# Substitutions in a minibinder against a Halogranum DtxR-type protein

The target is an HTH dtxR-type domain-containing protein from Halogranum, and the sequence used here may be just one domain of it.

Target sequence: MTPKVEDCLKAIYYLQDGDIPAASSGIASAIGVKPPTVTTMLQRMDDDGLVHYESYQGARLTERGEKGALKVLRNHRLLELFLTEELGYDWAEVHDEADVLEHHLSETLVKRIEVLLGSPAVDPHGEPIPTAASKFENARHSSR

Starting minibinder: ISVEGYSPERKAFLFRVASELLAVVERWLADNAAAGNEGTRNFRKMRALRIRDNLLRYLARGGDPRIAEAVMRALQ

The site is mostly helical. It has a hydrophobic patch (Leu79, Phe82, Leu87, Val100, Leu101, Leu109, Ile113, Leu116) alongside acidic Glu86, Asp96 and Glu97, basic Arg112, and the loop residues Tyr89 and His104. The 76-residue binder meets it mainly with its first two helices. Throughout, residues numbered 79 or higher are the target's, and the rest are the binder's.

All structures and outcomes here are computed, with no measured affinities behind them.

## Round 1: Val24Leu + Ile51His + Asn54Tyr

It would seem that Val24Leu + Ile51His + Asn54Tyr leaves predicted affinity far lower. In the starting design, Val24 rests on His104, Ile51 lies against Glu97 and Leu101, and Asn54 hydrogen-bonds to Tyr89. The variant cannot be placed reliably, so crowding by the bulkier side chains is only a guess. The starting design stays.

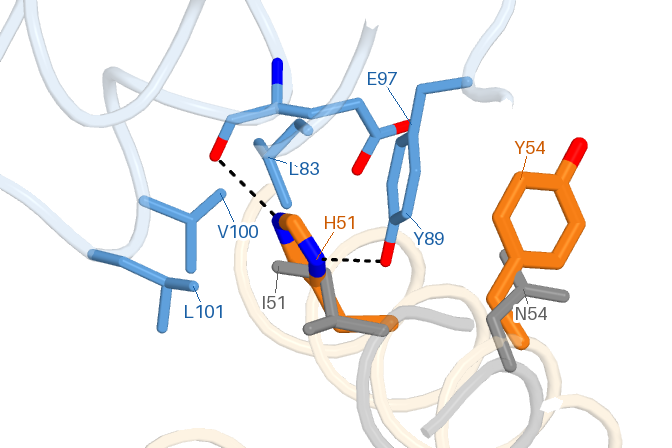
Ile51His and Asn54Tyr near Tyr89, Glu97 and Leu101, with old side chains in gray, new ones in orange and target residues in blue. Only one of the repeated predictions is pictured each time, with dashes for its possible hydrogen bonds; some don't hold up in repeat predictions, and the text doesn't count them.

## Round 2: Phe43Tyr + Ile51Val

Bottom line on Phe43Tyr + Ile51Val: improved predicted binding. Tyr43 keeps the ring's contact with Asp96 and adds a hydrogen bond, which plausibly helps because a hydroxyl suits a carboxylate. The smaller Val51 still reaches Glu97 and Leu101, though Leu21 loses Leu101. Both substitutions carry forward, their separate effects unknown.

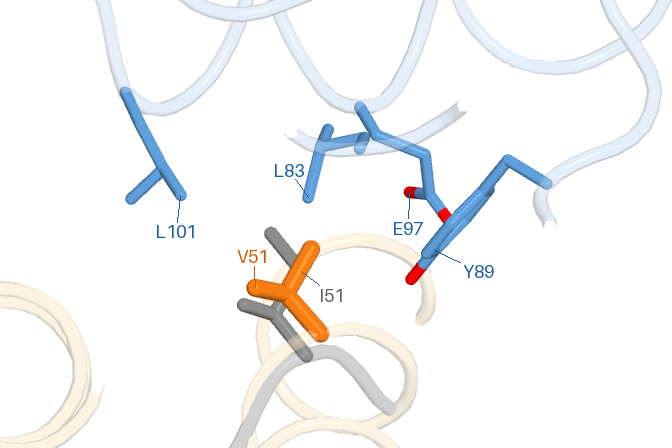
Ile51Val beside Leu83, Tyr89, Glu97 and Leu101.

## Round 3: Arg10Asn + Leu55Ile

When Arg10Asn + Leu55Ile is applied, modelled binding weakens sharply. Arg10 forms a salt bridge with Glu86 and a hydrogen bond to the Leu116 backbone, whereas short, neutral Asn10 holds no lasting contact. Ile55 only grazes Leu87, which Leu55 sits against. Either loss could matter, and the round 2 design stays.

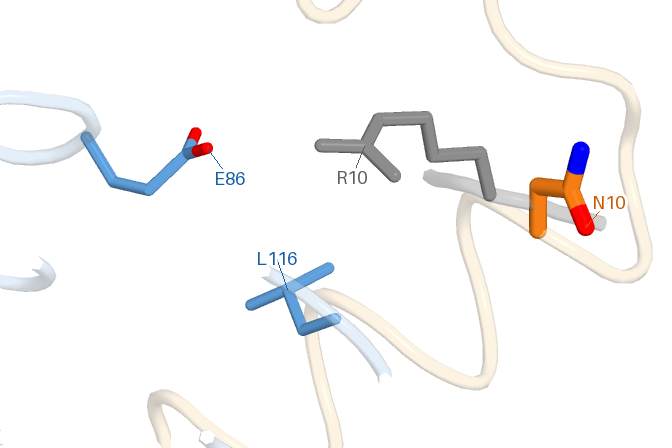
Arg10Asn with Glu86 and Leu116.

## Round 4: Phe13Gly + Glu20Asn

The short version for Phe13Gly + Glu20Asn: binding is predicted to be worse. Phe13 covers Arg112, Val115 and Leu116, while glycine merely brushes Leu116. Asn20 keeps Leu109 but lacks the charge for Glu20's salt bridge to Arg112. A new contact between Val17 and Ile113 evidently does not compensate, and the pair is dropped.

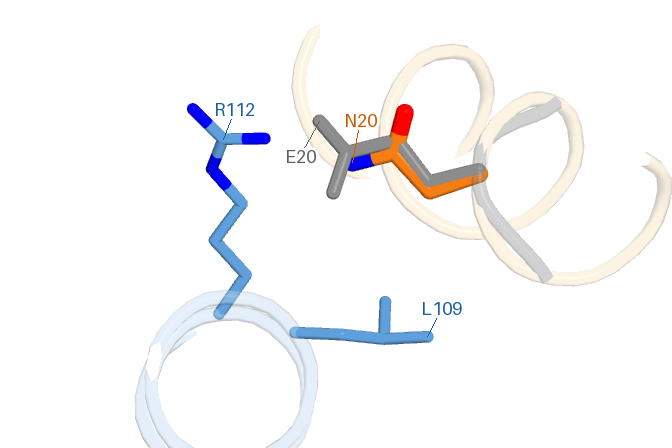
Glu20Asn with Leu109 and Arg112.

## Round 5: Val17Leu + Val25Leu + Tyr58Phe

Entry for the Val17Leu + Val25Leu + Tyr58Phe variant. Predicted verdict: a severely impaired binder. Beforehand, Val17 nestles against Phe82, Arg112 and Leu116, Val25 meets Leu101, and Tyr58 meets Leu87. The substitutions look conservative, yet no dependable pose emerges. The leucines may overfill their spaces, but no contacts are available to confirm it. None is kept.

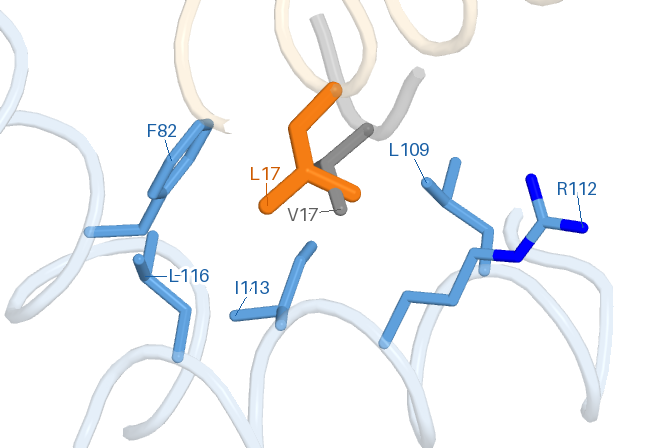
Val17Leu among Phe82, Leu109, Arg112, Ile113 and Leu116.

## Round 6: Leu14Tyr + Glu20Gln

The Leu14Tyr + Glu20Gln variant's modelled grip is looser than before. Tyr14 retains Leu14's contacts with Glu86 and Leu116 but loses Phe82, and Gln20 trades the Arg112 salt bridge for a hydrogen bond. Tyr6 and Arg10 also lose their bonds to Glu86, and Arg10 its bond to Leu116, perhaps displaced by the large ring. The round 2 design stays.

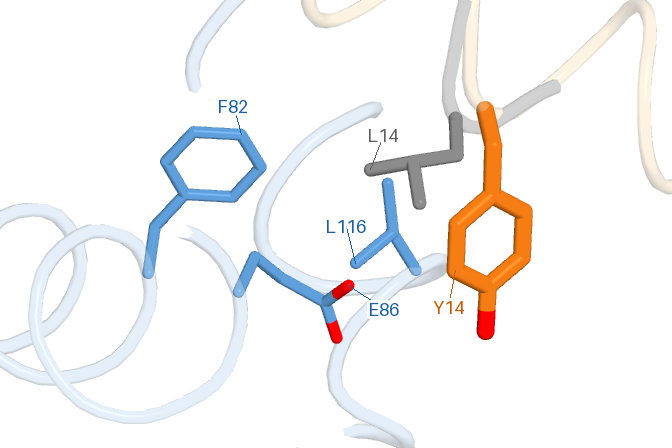
Leu14Tyr with Phe82, Glu86 and Leu116.

## Round 7: Ser2Asn + Leu14Ser + Arg47Leu

It would seem that Ser2Asn + Leu14Ser + Arg47Leu leaves predicted affinity higher. Leu47 gives up arginine's salt bridge to Glu97 and backbone hydrogen bond to Glu93, but stays against Asp96 and Glu97 and adds Val100, a natural partner for leucine. Ser14 loses Phe82, keeps Leu116 and hydrogen-bonds to Glu86, while Val17 gains Ile113. Position 2 has no stable contact either way. The three together become the best design so far.

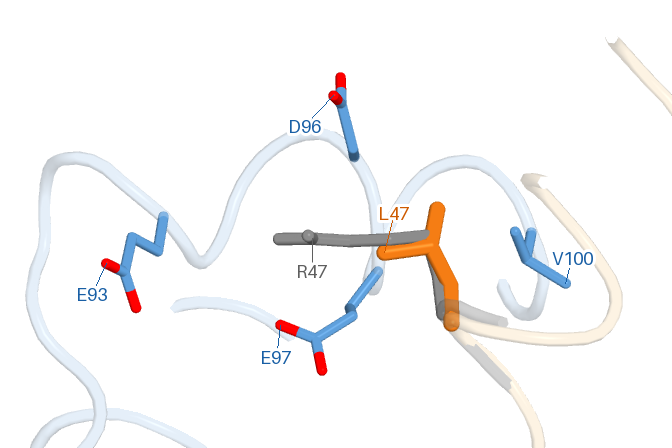
Arg47Leu with Glu93, Asp96, Glu97 and Val100.

## Round 8: Phe13Glu + Val51Ile + Asn54Leu

Bottom line on Phe13Glu + Val51Ile + Asn54Leu: much poorer predicted binding. Glu13 forms a salt bridge with Arg112 but loses Val115, and the binder shifts. Position 51 leaves Glu97 and Leu101 for Leu87, where Leu54 also lands without asparagine's hydrogen bond to Tyr89. Tyr43 loses its Asp96 bond, and Leu47 loses Asp96 and Val100. The second helix appears unseated, and the round 7 design stays.

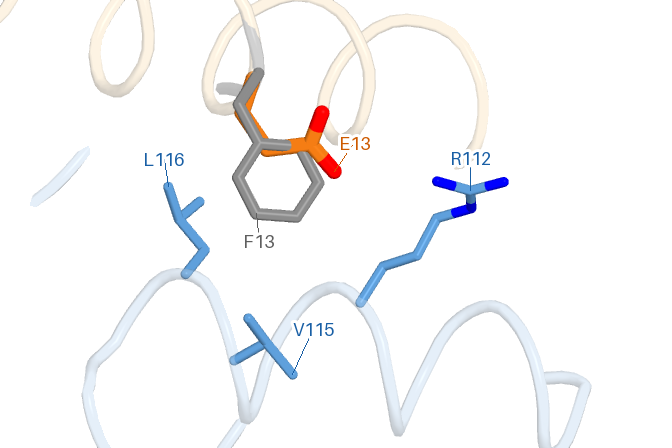
Phe13Glu with Arg112, Val115 and Leu116.

## Round 9: Phe13Met + Glu20Gly + Leu47Lys

When Phe13Met + Glu20Gly + Leu47Lys is applied, binding should weaken greatly, according to the prediction. Met13 keeps Val115 and Leu116, but neither it nor Gly20 engages Arg112, and glycine may also destabilize the helix. Lys47 gains a salt bridge to Asp96 while losing Glu97, and Trp28 and Arg44 come off Val100. All three are dropped.

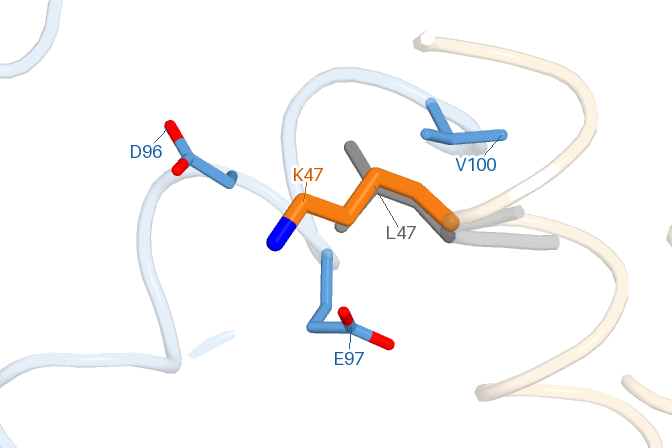
Leu47Lys with Asp96, Glu97 and Val100.

## Round 10: Ile1Met + Ala30Arg + Gly62Leu

The short version for Ile1Met + Ala30Arg + Gly62Leu: binding is predicted to be better. Met1 reaches Glu86, where Ile1 has no lasting contact. Positions 30 and 62 stay off the target, although replacing glycine could steady the second helix. Ser14 loses its Glu86 bond and most of its Leu116 contact, and Arg10 its backbone hydrogen bond, so the contacts explain the gain poorly. All three carry forward.

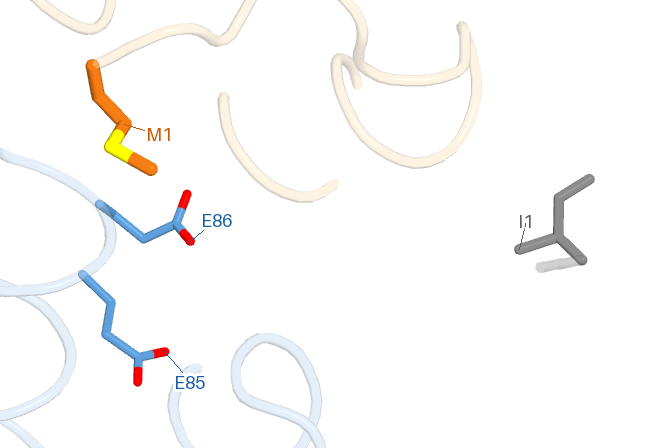
Ile1Met near Glu85 and Glu86, with the old binder laid onto the new pose.

## Round 11: Ala48Val + Ala70Arg

Entry for the Ala48Val + Ala70Arg variant. Predicted verdict: a roughly equivalent binder. Ala48 only skims Val100, whereas Val48 sits against both Val100 and Leu101. Leu47 loses Val100 in turn, so the changes may cancel. Position 70, on the third helix, stays clear of the target. The round 10 design stays.

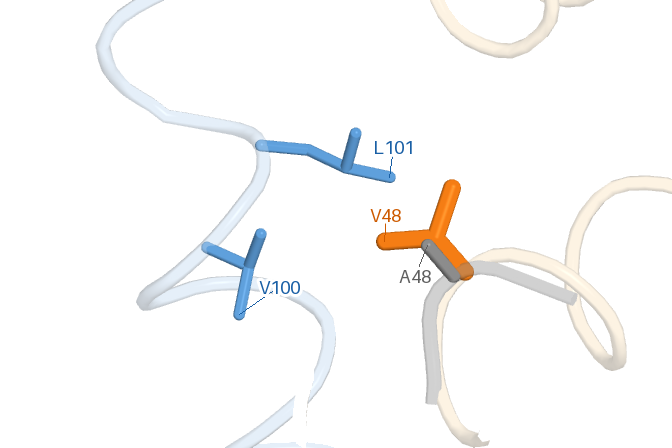
Ala48Val with Val100 and Leu101.

## Round 12: Met1Ile + Phe13Glu + Glu20Asp

The Met1Ile + Phe13Glu + Glu20Asp variant's modelled grip is about as tight as before. Ile1 now touches Leu87 as well as Glu86, Glu13 keeps only Leu116, and Val17 loses Ile113. Asp20, though shorter, preserves the Leu109 contact and the Arg112 salt bridge. The ring at 13 thus looks dispensable here, and Phe13Glu alone is unlikely to explain round 8. The variant is not adopted.

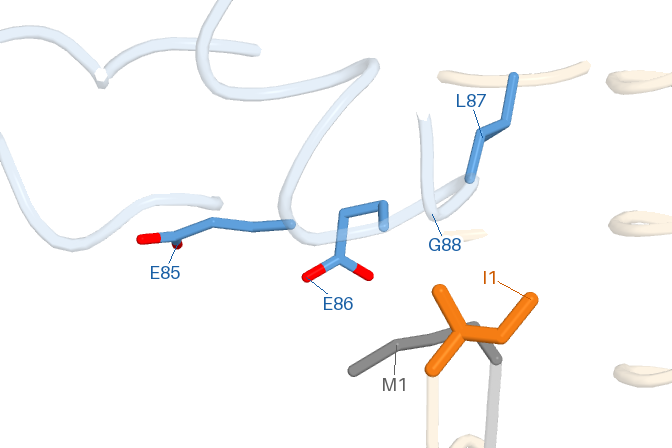
Met1Ile near Glu85, Glu86, Leu87 and Gly88.

## Round 13: Arg10Leu + Val17Asp + Arg50Tyr

It would seem that Arg10Leu + Val17Asp + Arg50Tyr leaves predicted affinity far lower. No trustworthy pose results, so any explanation rests on the old contacts. Arg10 and Arg50 pair with Glu86 and Glu97, which uncharged replacements cannot do, and Asp17 would bring a charge against hydrophobic Phe82, Ile113 and Leu116. None is kept.

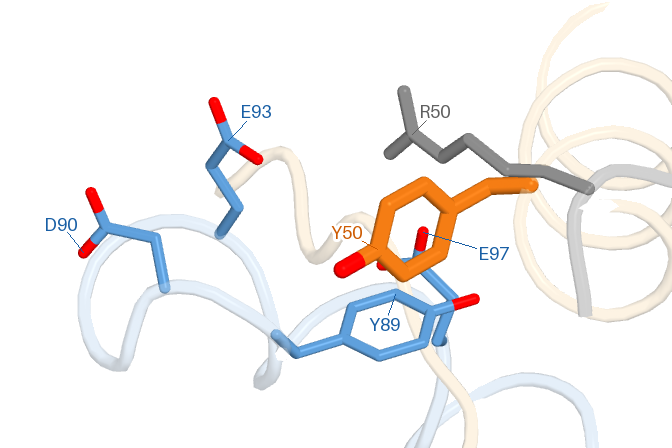
Arg50Tyr near Tyr89, Asp90, Glu93 and Glu97, with the variant laid onto the earlier design's pose.

## Round 14: Ser14Met + Val17Ile + Asn54Met

Bottom line on Ser14Met + Val17Ile + Asn54Met: poorer predicted binding. Met14 reaches Glu86 and Leu116, but Arg10 loses both, echoing what happens with Tyr14. Ile17 keeps valine's partners. Met54 touches Leu87 and Tyr89 without asparagine's hydrogen bond. A new salt bridge from Arg50 to Glu93 apparently falls short of compensating, and the round 10 design stays.

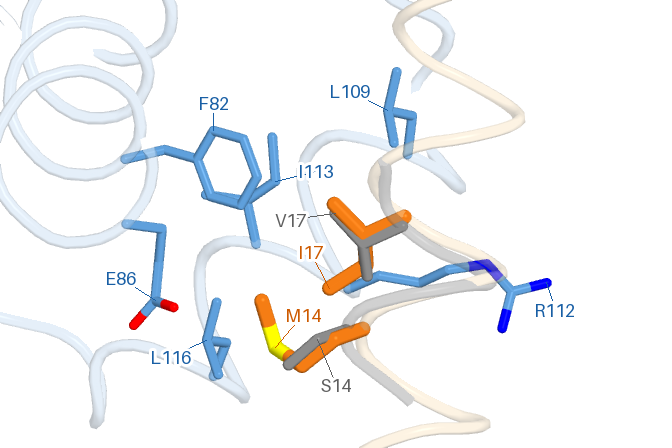
Val17Ile and Ser14Met among Phe82, Glu86, Arg112, Ile113 and Leu116.

## Round 15: Val17Ile + Trp28Met + Leu55Thr

When Val17Ile + Trp28Met + Leu55Thr is applied, modelled binding weakens. Ile17 again keeps the same partners, and Met28 adds Leu101 to tryptophan's Val100 and His104. However, Thr55 scarcely reaches Leu87, Leu21 loses Leu79, and Val25 loses Leu101. Thinner hydrophobic packing is a plausible cause, and the variant is dropped.

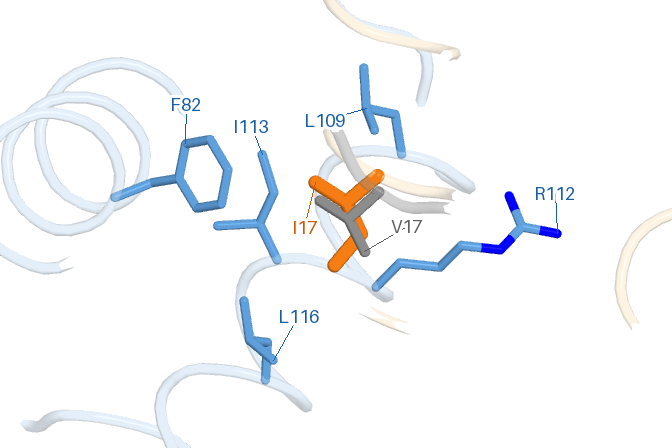
Val17Ile among Phe82, Leu109, Arg112, Ile113 and Leu116.

## Round 16: Arg16Gln + Arg50Tyr + Asn54Trp

The short version for Arg16Gln + Arg50Tyr + Asn54Trp: binding is predicted to be much worse. Gln16 removes a positive charge near Arg112, but also most of that contact. Tyr50 forfeits the Glu97 salt bridge, and Trp54 spreads over Leu87, Gly88 and Tyr89 without the hydrogen bond. These polar losses may outweigh small gains elsewhere, including a bond from Trp28 to His104. None is kept.

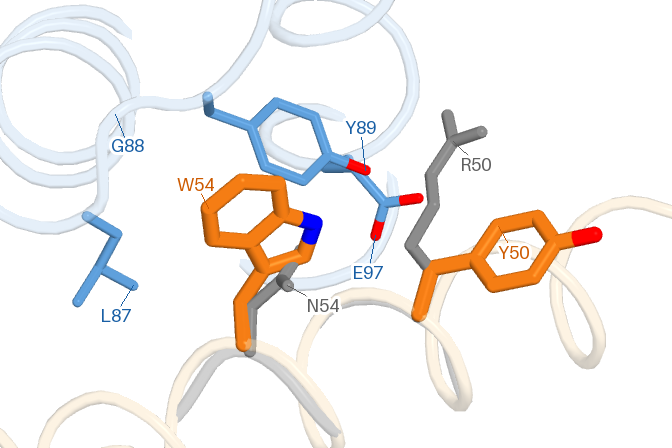
Asn54Trp and Arg50Tyr with Leu87, Gly88, Tyr89 and Glu97.

## The final design

The overall best is the round 10 design, carrying Ile1Met + Ser2Asn + Leu14Ser + Ala30Arg + Phe43Tyr + Arg47Leu + Ile51Val + Gly62Leu. It is predicted to bind far better than the start, with a confidently modelled interface.

Final sequence: MNVEGYSPERKAFSFRVASELLAVVERWLRDNAAAGNEGTRNYRKMLALRVRDNLLRYLARLGDPRIAEAVMRALQ

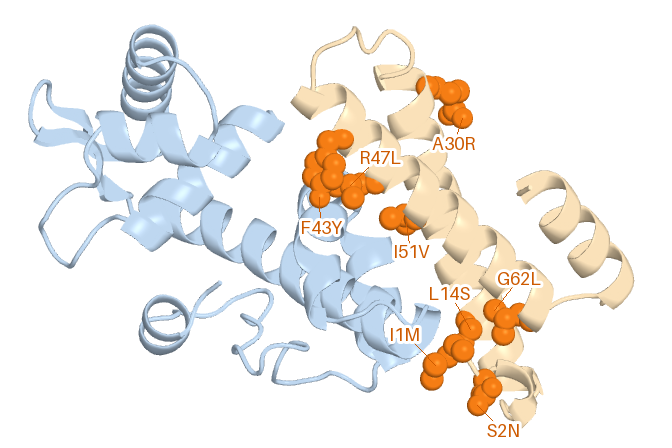
The final complex, with the target pale blue, the binder pale orange and side chains that differ from the start as orange spheres.

## What the predictions favor

Every round combines substitutions, so these preferences are inferences. The predictions favor a hydrophobic center, with compact valines at 17 (against Phe82, Ile113 and Leu116) and 51 (against Leu101), and leucines at 47 (on Val100) and 55 (on Leu87). Leu21, Val24, Val25 and Trp28 extend the contact across Leu79, Leu101 and His104.

Around that center, they favor matched polar partners: Arg10 for Glu86, glutamate or aspartate at 20 for Arg112, Tyr43 for Asp96, Arg50 for Glu97 and Asn54 for Tyr89. Positions 1, 13 and 48 appear more tolerant.

The changes to avoid are removing the charge at 10, 20 or 50, replacing Asn54 with a larger hydrophobic residue, putting tyrosine or methionine at 14 beside Arg10, enlarging or charging Val17, and placing a beta-branched residue at 55. Each appears only in variants predicted to bind worse, even when they gain contacts elsewhere.